# Side-chain recognition between an antibody Fv and a DUF86 protein

The target was a DUF86 domain-containing protein from Eubacteriales, possibly a single domain of it: MDEKLAFQIRQISKYYERLKGIAQTSREDYVNNSILQGATERYLQLCIESCINVGNRLISMLQVDQQFEAPKTYADVFRELEKHRITQDLEPAMIEIAKFRNRLVHVYWDISPEVVYNIIHNNLEDINRYLKQIALYVTDNNL

The starting binder was an antibody Fv: VH: QITLKESGPTLVKPTQTLTLTCTFSGFSLDTIATAVSWIRQPPGKALEWLASIWYELGNFYNPSLKSRLTVTKDTSKNQVVLTMTNMDPVDTATYYCARDFTGAFDYWGQGTLVTVSS VL: DIQMTQSPSSLSTSVGDRVTITCRASQDISDYLAWYQQKPGKAPKLLIYDADMLQSGVASRFSGSGSGTDFTFTISSLQPEDVATYFCQQDYNNRWTFGQGTKLEIK

Modelled complex:
């Protein structure tokens, strides 16, 4: 497997498992724990960035053999992956996750613990599905 | 309870091939997040990572030793096997297997001292 | 190849003192750093992961901080059972490397 691709897939899996572990925390314990909130926000941002980086790496590796449009936004990465059938039934979910990542990076002072808590309970499975579809694609195509 | 245990020869002659088996329990190599890694420590010296084997991400090897190392798995037996060719006295060390969970080695075997001498 | 350099190489101090050990990476590794304790004849024990996250079951007197290239490991109040060698380890690429270790002793 391509070394950069393997690293990014590893990071998605790392942060997913960290976030899944944190999701075992009750809502009350989470909103009263600023250290845990900070770790969760950091892991979520890095997880989403790794998802985008994997997509960009795949597009770069495959553009010789396939006609990809160069992504201008993070959302474009997920559109191109689905357009080329690298992912299936994930584009709307991953685009919403990319929008949230932009809020984490640019508007931290307005992120409530409740919003983050809801994301780790409602949206982690979309990230897991992305990870599994990417891993399957990479394996099936000997990348 | 998660455990790992190294097994294999404790004495090897120069030029011979070392084969070590890591037998583990309490977890399986069934998620992308988990690997088994081999790490060695020469007496009184720093730890040196040798190899890692992941469920579906493949194998990773220390580049300085890559030509001498092979790591394989038998998931039905919860075993990982390290093979290291052309052993030399400088390879004398304690050899550990460890669980790599998301980039940290959170569980280690007790280690096995392998001595390379005539 | 990412080199990890620890300072000091050895340290002798008194029970109850604050202990600080530093680790420097040869390049930016974000927060992909772990700290281990190793006692003579024993396997390393994971204390800290992701630079500042305490491993389950590890005493709260241990802590880590830093990102990028400069990392700090702290024991807030040294206990007799903390006599050991301490190692940092980077997890930034598919090539795990360790610091040379810091030997900690009681005066």
């Amino acid at each position: 497997m391509d070394e950069k691709l393997a690293f990014q897939i590893r990071q998605i899996s790392k942060y997913y498992e960290r976030l899944k572990g944190i999701a075992q925390t009750s809502r009350e314990d989470y909103v009263n724990n600023s250290i845990l909130q900070g770790a969760t926000e950091r892991y979520l941002q890095l997880c989403i960035e790794s998802c985008i980086n994997v997509g960009n790496r795949l597009i770069s590796m495959l553009q010789v053999d396939q006609q990809f449009e160069a992504p201008k936004t993070y959302a474009d990465v997920f559109r191109e992956l689905e357009k080329h059938r690298i992912t299936q039934d994930l584009e709307p979910a991953m685009i919403e996750i990319a929008k949230f990542r932009n809020r984490l990076v640019h508007v931290y002072w307005d992120i409530s613990p409740e919003v983050v808590y809801n994301i780790i309970h409602n949206n982690l499975e979309d990230i897991n599905r992305y990870l599994k579809q990417i891993a399957l694609y990479v394996t099936d195509n000997n990348l | 309870q998660i455990t790992l245990k190294e097994s294999g020869p404790t004495l090897v002659k120069p030029t011979q091939t070392l084969t070590l088996t890591c037998t583990f329990s309490g977890f399986s190599l069934d998620t992308i997040a988990t690997a088994v890694s081999w790490i060695r420590q020469p007496p009184g010296k720093a730890l040196e990572w040798l190899a890692s084997i992941w469920y579906e991400l493949g194998n990773f090897y220390n580049p300085s030793l890559k030509s001498r190392l092979t790591v394989t798995k038998d998931t039905s037996k919860n075993q990982v096997v390290l093979t290291m060719t052309n052993m030399d006295p400088v390879d004398t060390a304690t050899y550990y297997c460890a669980r790599d969970f998301t980039g940290a080695f959170d569980y280690w075997g007790q280690g096995t001292l392998v001595t390379v001498s005539s | 190849d990412i080199q990890m350099t620890q300072s000091p190489s050895s340290l002798s101090t008194s029970v109850g003192d604050r202990v600080t050990i530093t680790c420097r990476a040869s390049q930016d590794i974000s927060d992909y750093l772990a700290w281990y304790q190793q006692k003579p004849g024993k396997a390393p024990k994971l204390l800290i992961y992701d630079a500042d996250m305490l491993q389950s079951g590890v005493a709260s007197r241990f802590s880590g901080s830093g990102s990028g290239t400069d990392f700090t490991f702290t024991i807030s109040s040294l206990q007799p059972e903390d006599v050991a060698t301490y190692f940092c380890q980077q997890d930034y690429n598919n090539r795990w490397t360790f610091g040379q270790g810091t030997k900690l002793e009681i005066k």

The site was largely helical. Target Arg10, Lys14, Arg18 and Arg42 supplied positive charge, Glu3 and Glu17 negative charge, and Ala6, Phe7, Ile9 and Leu131 nonpolar surface.

Binder residues are labelled VH or VL, and numbering is sequential along each chain. Each mutant was compared with the parent, the best design at that point. All structures and binding effects were computed, and none was measured.

Mutant 1. VL p.Arg95Asn replaced an arginine that formed a salt bridge with target Glu3. Predicted binding was diminished, and the parent was retained. The mutant could not be placed reliably on the target, but a short, neutral amide probably could not reproduce the charge pair.

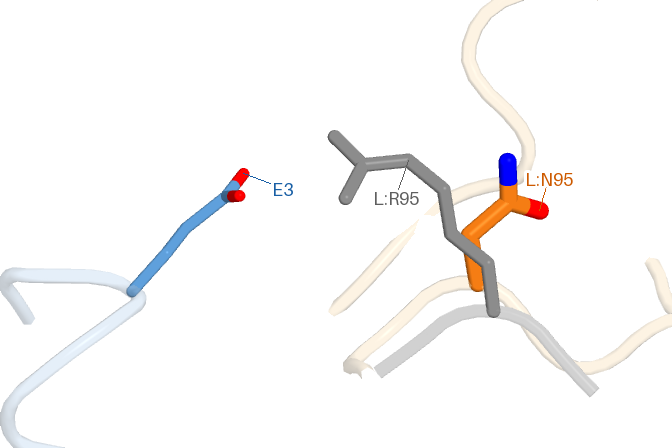
VL p.Arg95Asn is shown near target Glu3, with the old side chain gray, the new one orange and the target blue. Each close-up shows one of several predicted models, with close polar atoms joined by dashes; the text counts only contacts that most of the models share.

Mutant 2. VH p.Phe101Tyr added a hydroxyl to a ring that lay against target Glu17. Carrying it, the Fv was predicted to bind about as well as the parent, which was kept. Tyrosine preserved the packing and hydrogen-bonded to Glu17, perhaps gaining only enough to repay the removal of water from both polar groups.

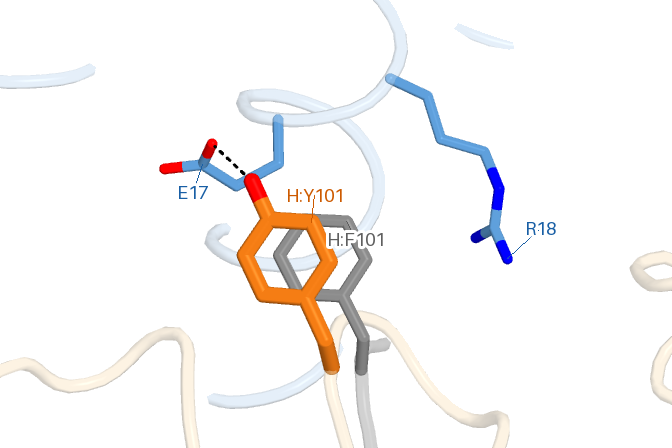
VH p.Phe101Tyr is shown with target Glu17 and Arg18.

Mutant 3. VL p.Asn93Gly removed a side chain that only grazed target Phe7 and Arg10. Computed binding strength was higher, and this mutant became the parent. The glycine backbone hydrogen-bonded to target Arg10, while VL Asp91 lost its salt bridge to that residue. VH Ile32 gained contact with target Ile9, and VH Thr102 with target Glu17. In this background, the flexibility of glycine may have let the loop settle more favorably.

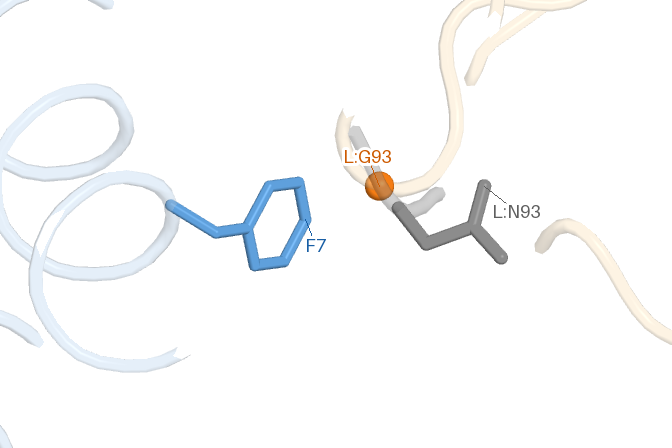
VL p.Asn93Gly is shown beside target Phe7.

Mutant 4. VH p.Ile32Asp put an acid where isoleucine had nestled among target Ile9, Ser13, Leu131 and Ala135. Modelled binding was greatly diminished, and the swap was discarded. No dependable bound structure emerged. Burying a carboxylate against this mostly nonpolar patch would probably be costly.

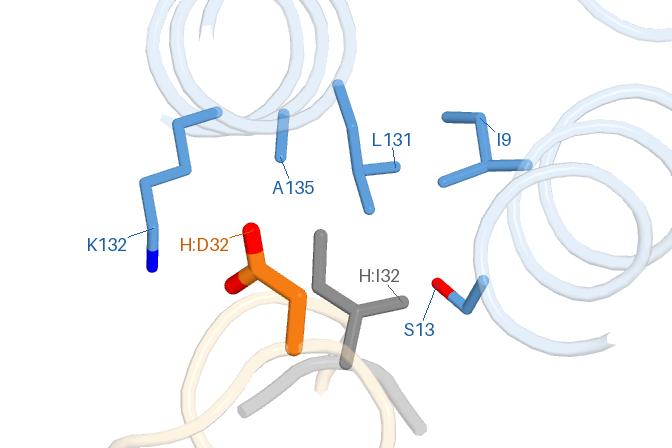
VH p.Ile32Asp is shown among target Ile9, Ser13, Leu131, Lys132 and Ala135.

Mutant 5. VH p.Phe60Ile exchanged a ring in light contact with target Ala6 for a branched aliphatic group. The resulting Fv was expected to be a far weaker binder, so the parent stood. Its placement was uncertain, and the slight original contact did not explain so large a loss. The ring may have supported neighboring binder loops.

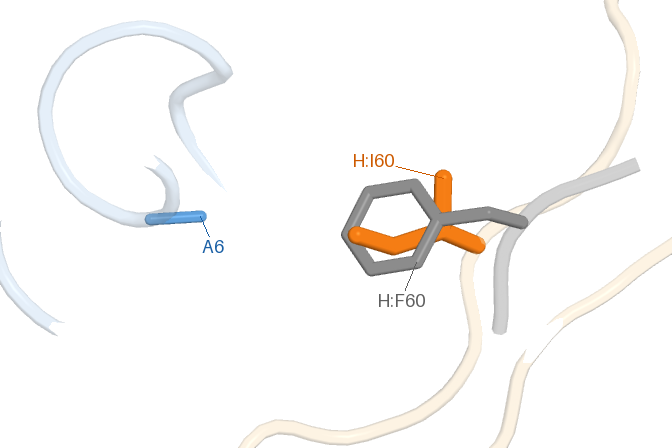
VH p.Phe60Ile is shown beside target Ala6.

Mutant 6. VH p.Thr102Glu was combined with VL p.Trp96Asp. The threonine had touched target Lys14 and Glu17 and hydrogen-bonded to Arg18, while the tryptophan had rested against target Arg10. Predicted binding strength was lower, and neither swap was kept. VH Glu102 still touched target Lys14 and formed a salt bridge with Arg18, but VL Asp96 made no lasting contact. VH Ala33 lost its hold on target Ser13 and Glu17. Lost aromatic packing or a displaced VH loop may have outweighed the new charge pair, although the two swaps were not separated.

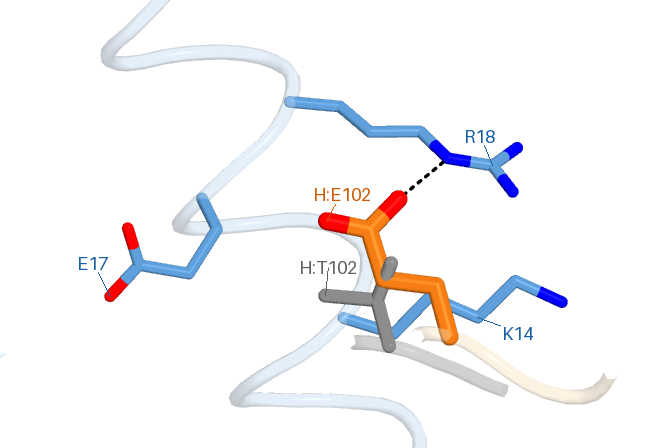
VH p.Thr102Glu is shown with target Lys14, Glu17 and Arg18.

Mutant 7. VL p.Gly93Ile replaced the glycine whose backbone bonded to target Arg10. Computed binding was diminished, and glycine stayed. Isoleucine lay against target Phe7, but the backbone bond disappeared, as did hydrogen bonds from VL Tyr32 to target Tyr15 and from VL Asp50 to target Tyr43. The bulky, branched residue probably shifted VL away from its polar partners.

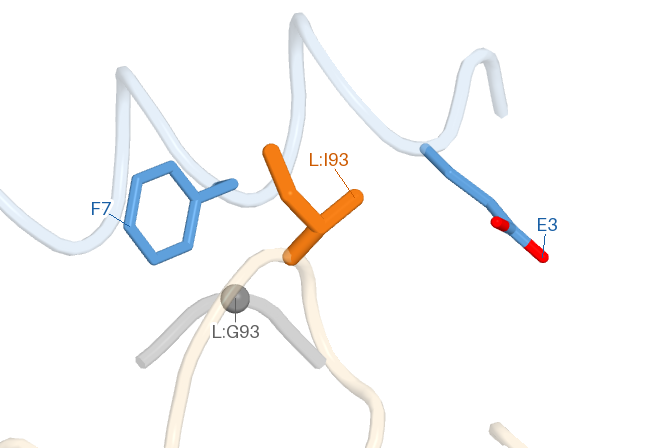
VL p.Gly93Ile is shown with target Glu3 and Phe7.

Mutant 8. VH p.Glu56Leu changed an acid that skimmed target Met1, Ala135 and Thr139. With leucine, the Fv was predicted to be a stronger binder, and it became the parent. Leucine brushed the same residues and also target Leu136. Elsewhere, VL Tyr32 gained contact with target Lys14, and VH Ile32 lost contact with target Ile9. A nonpolar group probably suited this largely hydrophobic edge better than a charge, even without tight packing.

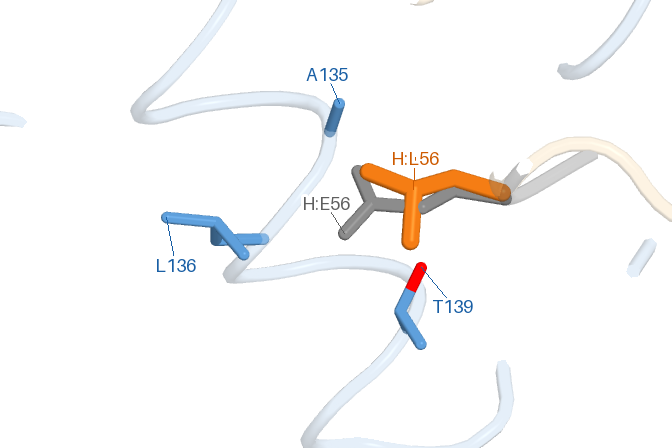
VH p.Glu56Leu is shown near target Ala135, Leu136 and Thr139.

Mutant 9. VH p.Thr102Tyr enlarged the residue that met target Lys14 and Glu17 and hydrogen-bonded to Arg18. Modelled binding strength was far lower, and threonine was retained. The ring spread across target Ser13, Lys14, Glu17 and Arg18 without making that hydrogen bond, and VH Ala33 lost its backbone bond to target Ser13. Tyrosine was probably too large to let the surrounding loops seat closely.

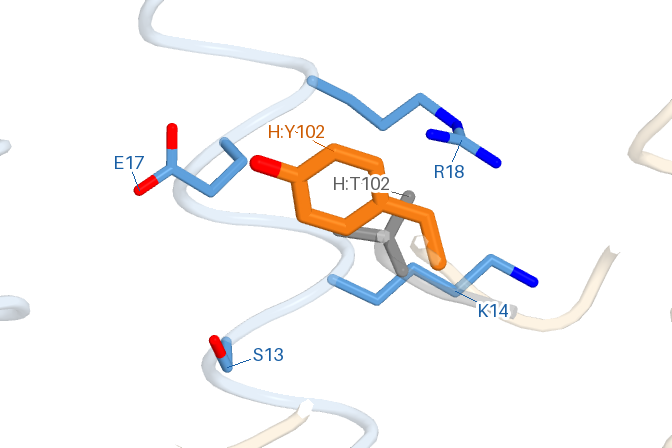
VH p.Thr102Tyr is shown with target Ser13, Lys14, Glu17 and Arg18.

Mutant 10. VL p.Asp50Gly removed a side chain that formed salt bridges with target Lys14 and Arg18 and both touched and hydrogen-bonded to Tyr43. Predicted binding was diminished, leaving the parent unchanged. Glycine had only a glancing contact with target Arg18, which now bonded to the backbone of VH Thr102 instead of its side chain. The likely cost was the loss of a countercharge for neighboring basic residues.

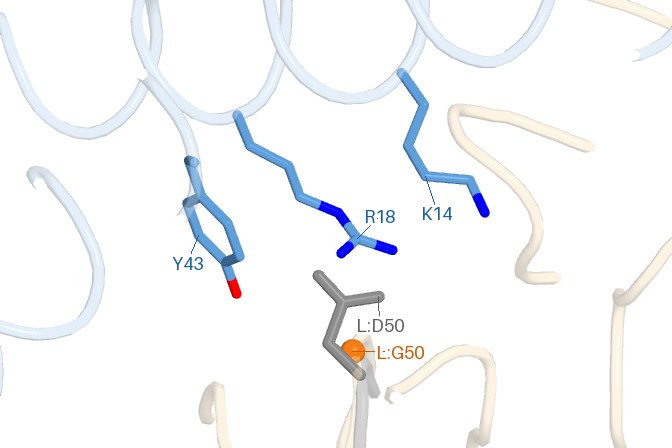
VL p.Asp50Gly is shown with target Lys14, Arg18 and Tyr43.

Mutant 11. VH p.Ala33Leu lengthened a residue that touched target Glu17 and bonded through its backbone to target Ser13. Carrying this swap, the Fv was expected to bind far more weakly, and it was set aside. Leucine contacted target Ser13, Tyr16 and Glu17, but the backbone bond was lost, along with the salt bridge between VL Asp31 and target Arg42. The extra bulk probably held the loop off the helix.

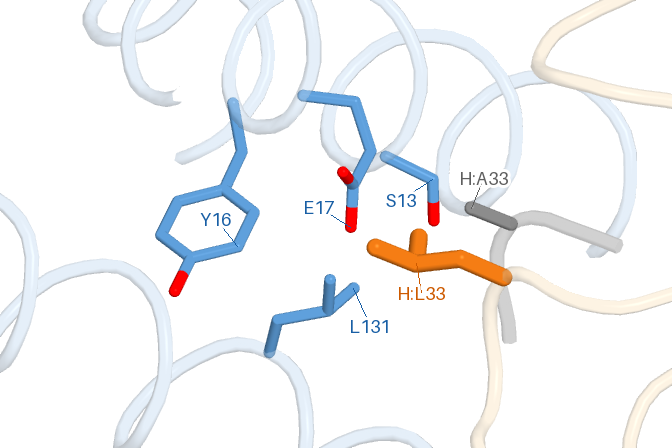
VH p.Ala33Leu is shown with target Ser13, Tyr16, Glu17 and Leu131.

Mutant 12. VL p.Asn94Gly removed an amide that hydrogen-bonded to target Arg10 and to the backbone of target Glu3. Computed binding strength was lower, so asparagine remained. Glycine merely brushed target Phe7 and Arg10, and adjacent VL Gly93 lost its backbone bond to Arg10. The amide probably both engaged the target and helped position its own loop.

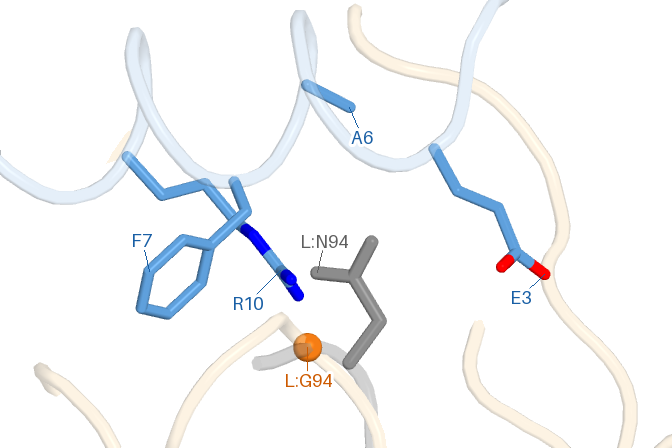
VL p.Asn94Gly is shown with target Glu3, Ala6, Phe7 and Arg10.

Mutant 13. VL p.Met53Ile replaced a methionine that leaned on target Ala39. Modelled binding was diminished, and the swap was dropped. Isoleucine missed Ala39 and only grazed target Tyr43, although VH Leu56 sat more closely against target Ala135 and Leu136. The shorter, branched side chain presumably lacked the reach of methionine.

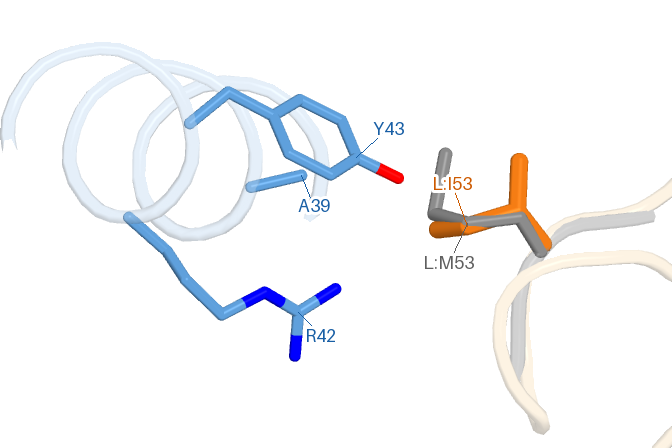
VL p.Met53Ile is shown near target Ala39, Arg42 and Tyr43.

Mutant 14. VH p.Trp54His was paired with VL p.Asp52Ser. The tryptophan had lain against target Arg10, and the aspartate had formed a salt bridge with target Arg42. With both swaps, the Fv was predicted to be a stronger binder, and it became the parent. Histidine made only slight contact with Arg10, and serine had no persistent partner. However, VH Ile32 regained contact with target Ile9, and VL Asn94 came against target Phe7. The Fv may have settled better overall, but the local contacts did not explain the gain, and neither swap could be credited alone.

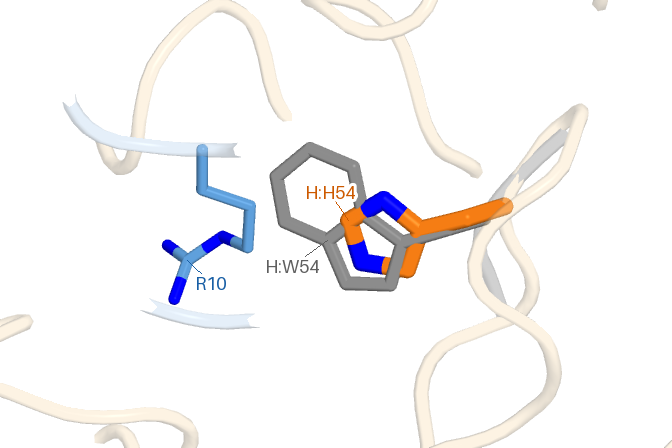
VH p.Trp54His is shown beside target Arg10.

Mutant 15. VH p.Ala33Leu was made in the new parent, where alanine still touched target Glu17 and bonded through its backbone to Ser13. Predicted binding strength was far lower, and alanine was kept. Leucine again met target Ser13, Tyr16 and Glu17 at the expense of the backbone bond, and VH Ile32 lost contact with target Ile9 and Ser13. The same result in two backgrounds suggested a limit on side-chain size.

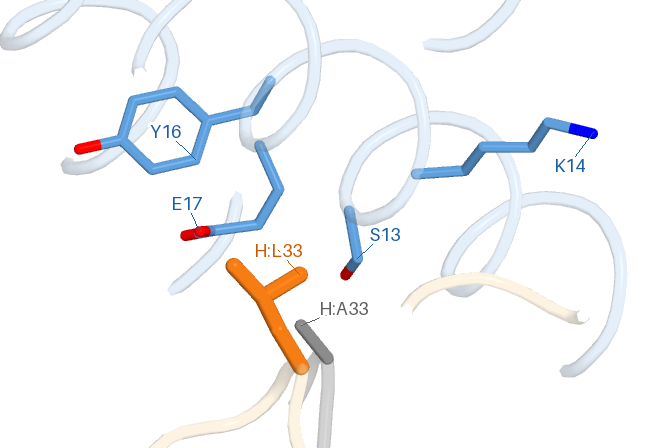
VH p.Ala33Leu is shown with target Ser13, Lys14, Tyr16 and Glu17.

Mutant 16. VH p.Ala104Ser accompanied VL p.Gly93Asn, which restored the starting residue. The alanine had no consistent target contact, whereas the glycine backbone bonded to target Arg10. Computed binding was essentially unaffected, and the parent was retained. Serine also found no partner, and asparagine grazed target Phe7 without the backbone bond. VL Asp91 regained its salt bridge to target Arg10. The advantage of glycine may have depended on the background, or the serine may have offset its loss indirectly.

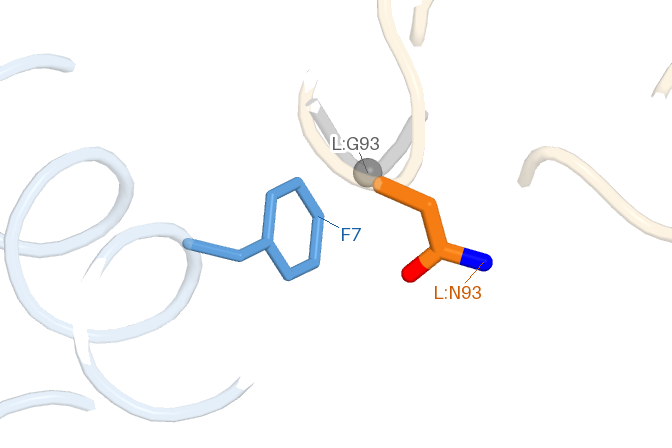
VL p.Gly93Asn is shown beside target Phe7.

The best design overall carried VH p.Trp54His and p.Glu56Leu together with VL p.Asp52Ser and p.Asn93Gly. It was predicted to bind far better than the starting Fv, and its interface was modelled with confidence.

Its sequence was: VH: QITLKESGPTLVKPTQTLTLTCTFSGFSLDTIATAVSWIRQPPGKALEWLASIHYLLGNFYNPSLKSRLTVTKDTSKNQVVLTMTNMDPVDTATYYCARDFTGAFDYWGQGTLVTVSS VL: DIQMTQSPSSLSTSVGDRVTITCRASQDISDYLAWYQQKPGKAPKLLIYDASMLQSGVASRFSGSGSGTDFTFTISSLQPEDVATYFCQQDYGNRWTFGQGTKLEIK

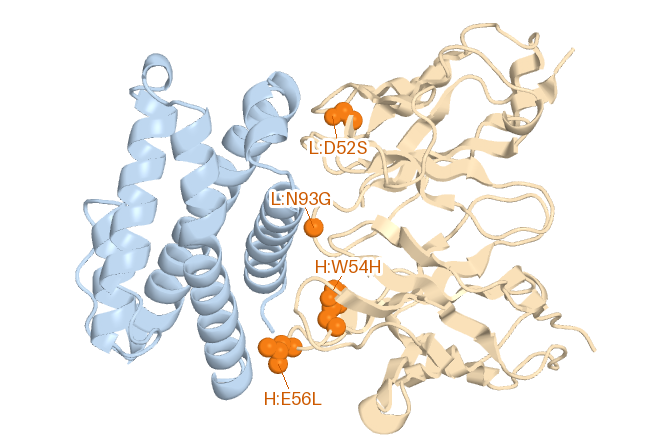
The final complex is shown with the target pale blue, the binder pale orange and the side chains that differ from the start as orange spheres.

Against this target, the predictions favored polar partners along the helix running from Glu3 to Arg18. These were an acid at VL 50 for target Lys14 and Arg18, an arginine at VL 95 for target Glu3, and an amide at VL 94 for target Arg10 and the Glu3 backbone. They also favored nonpolar side chains at VH 32 and VH 56, phenylalanine at VH 60 and the long methionine at VL 53. Either phenylalanine or tyrosine served at VH 101, while VH His54 and VL Ser52 were supported only as a pair.

Where the loops approached the helix closely, the predictions favored small residues: alanine at VH 33, threonine at VH 102 and glycine at VL 93, although asparagine there was tolerated alongside VH Ser104. They argued against a charge at VH 32, against acids placed together at VH 102 and VL 96, and against bulky swaps that added contact area at the cost of backbone hydrogen bonds.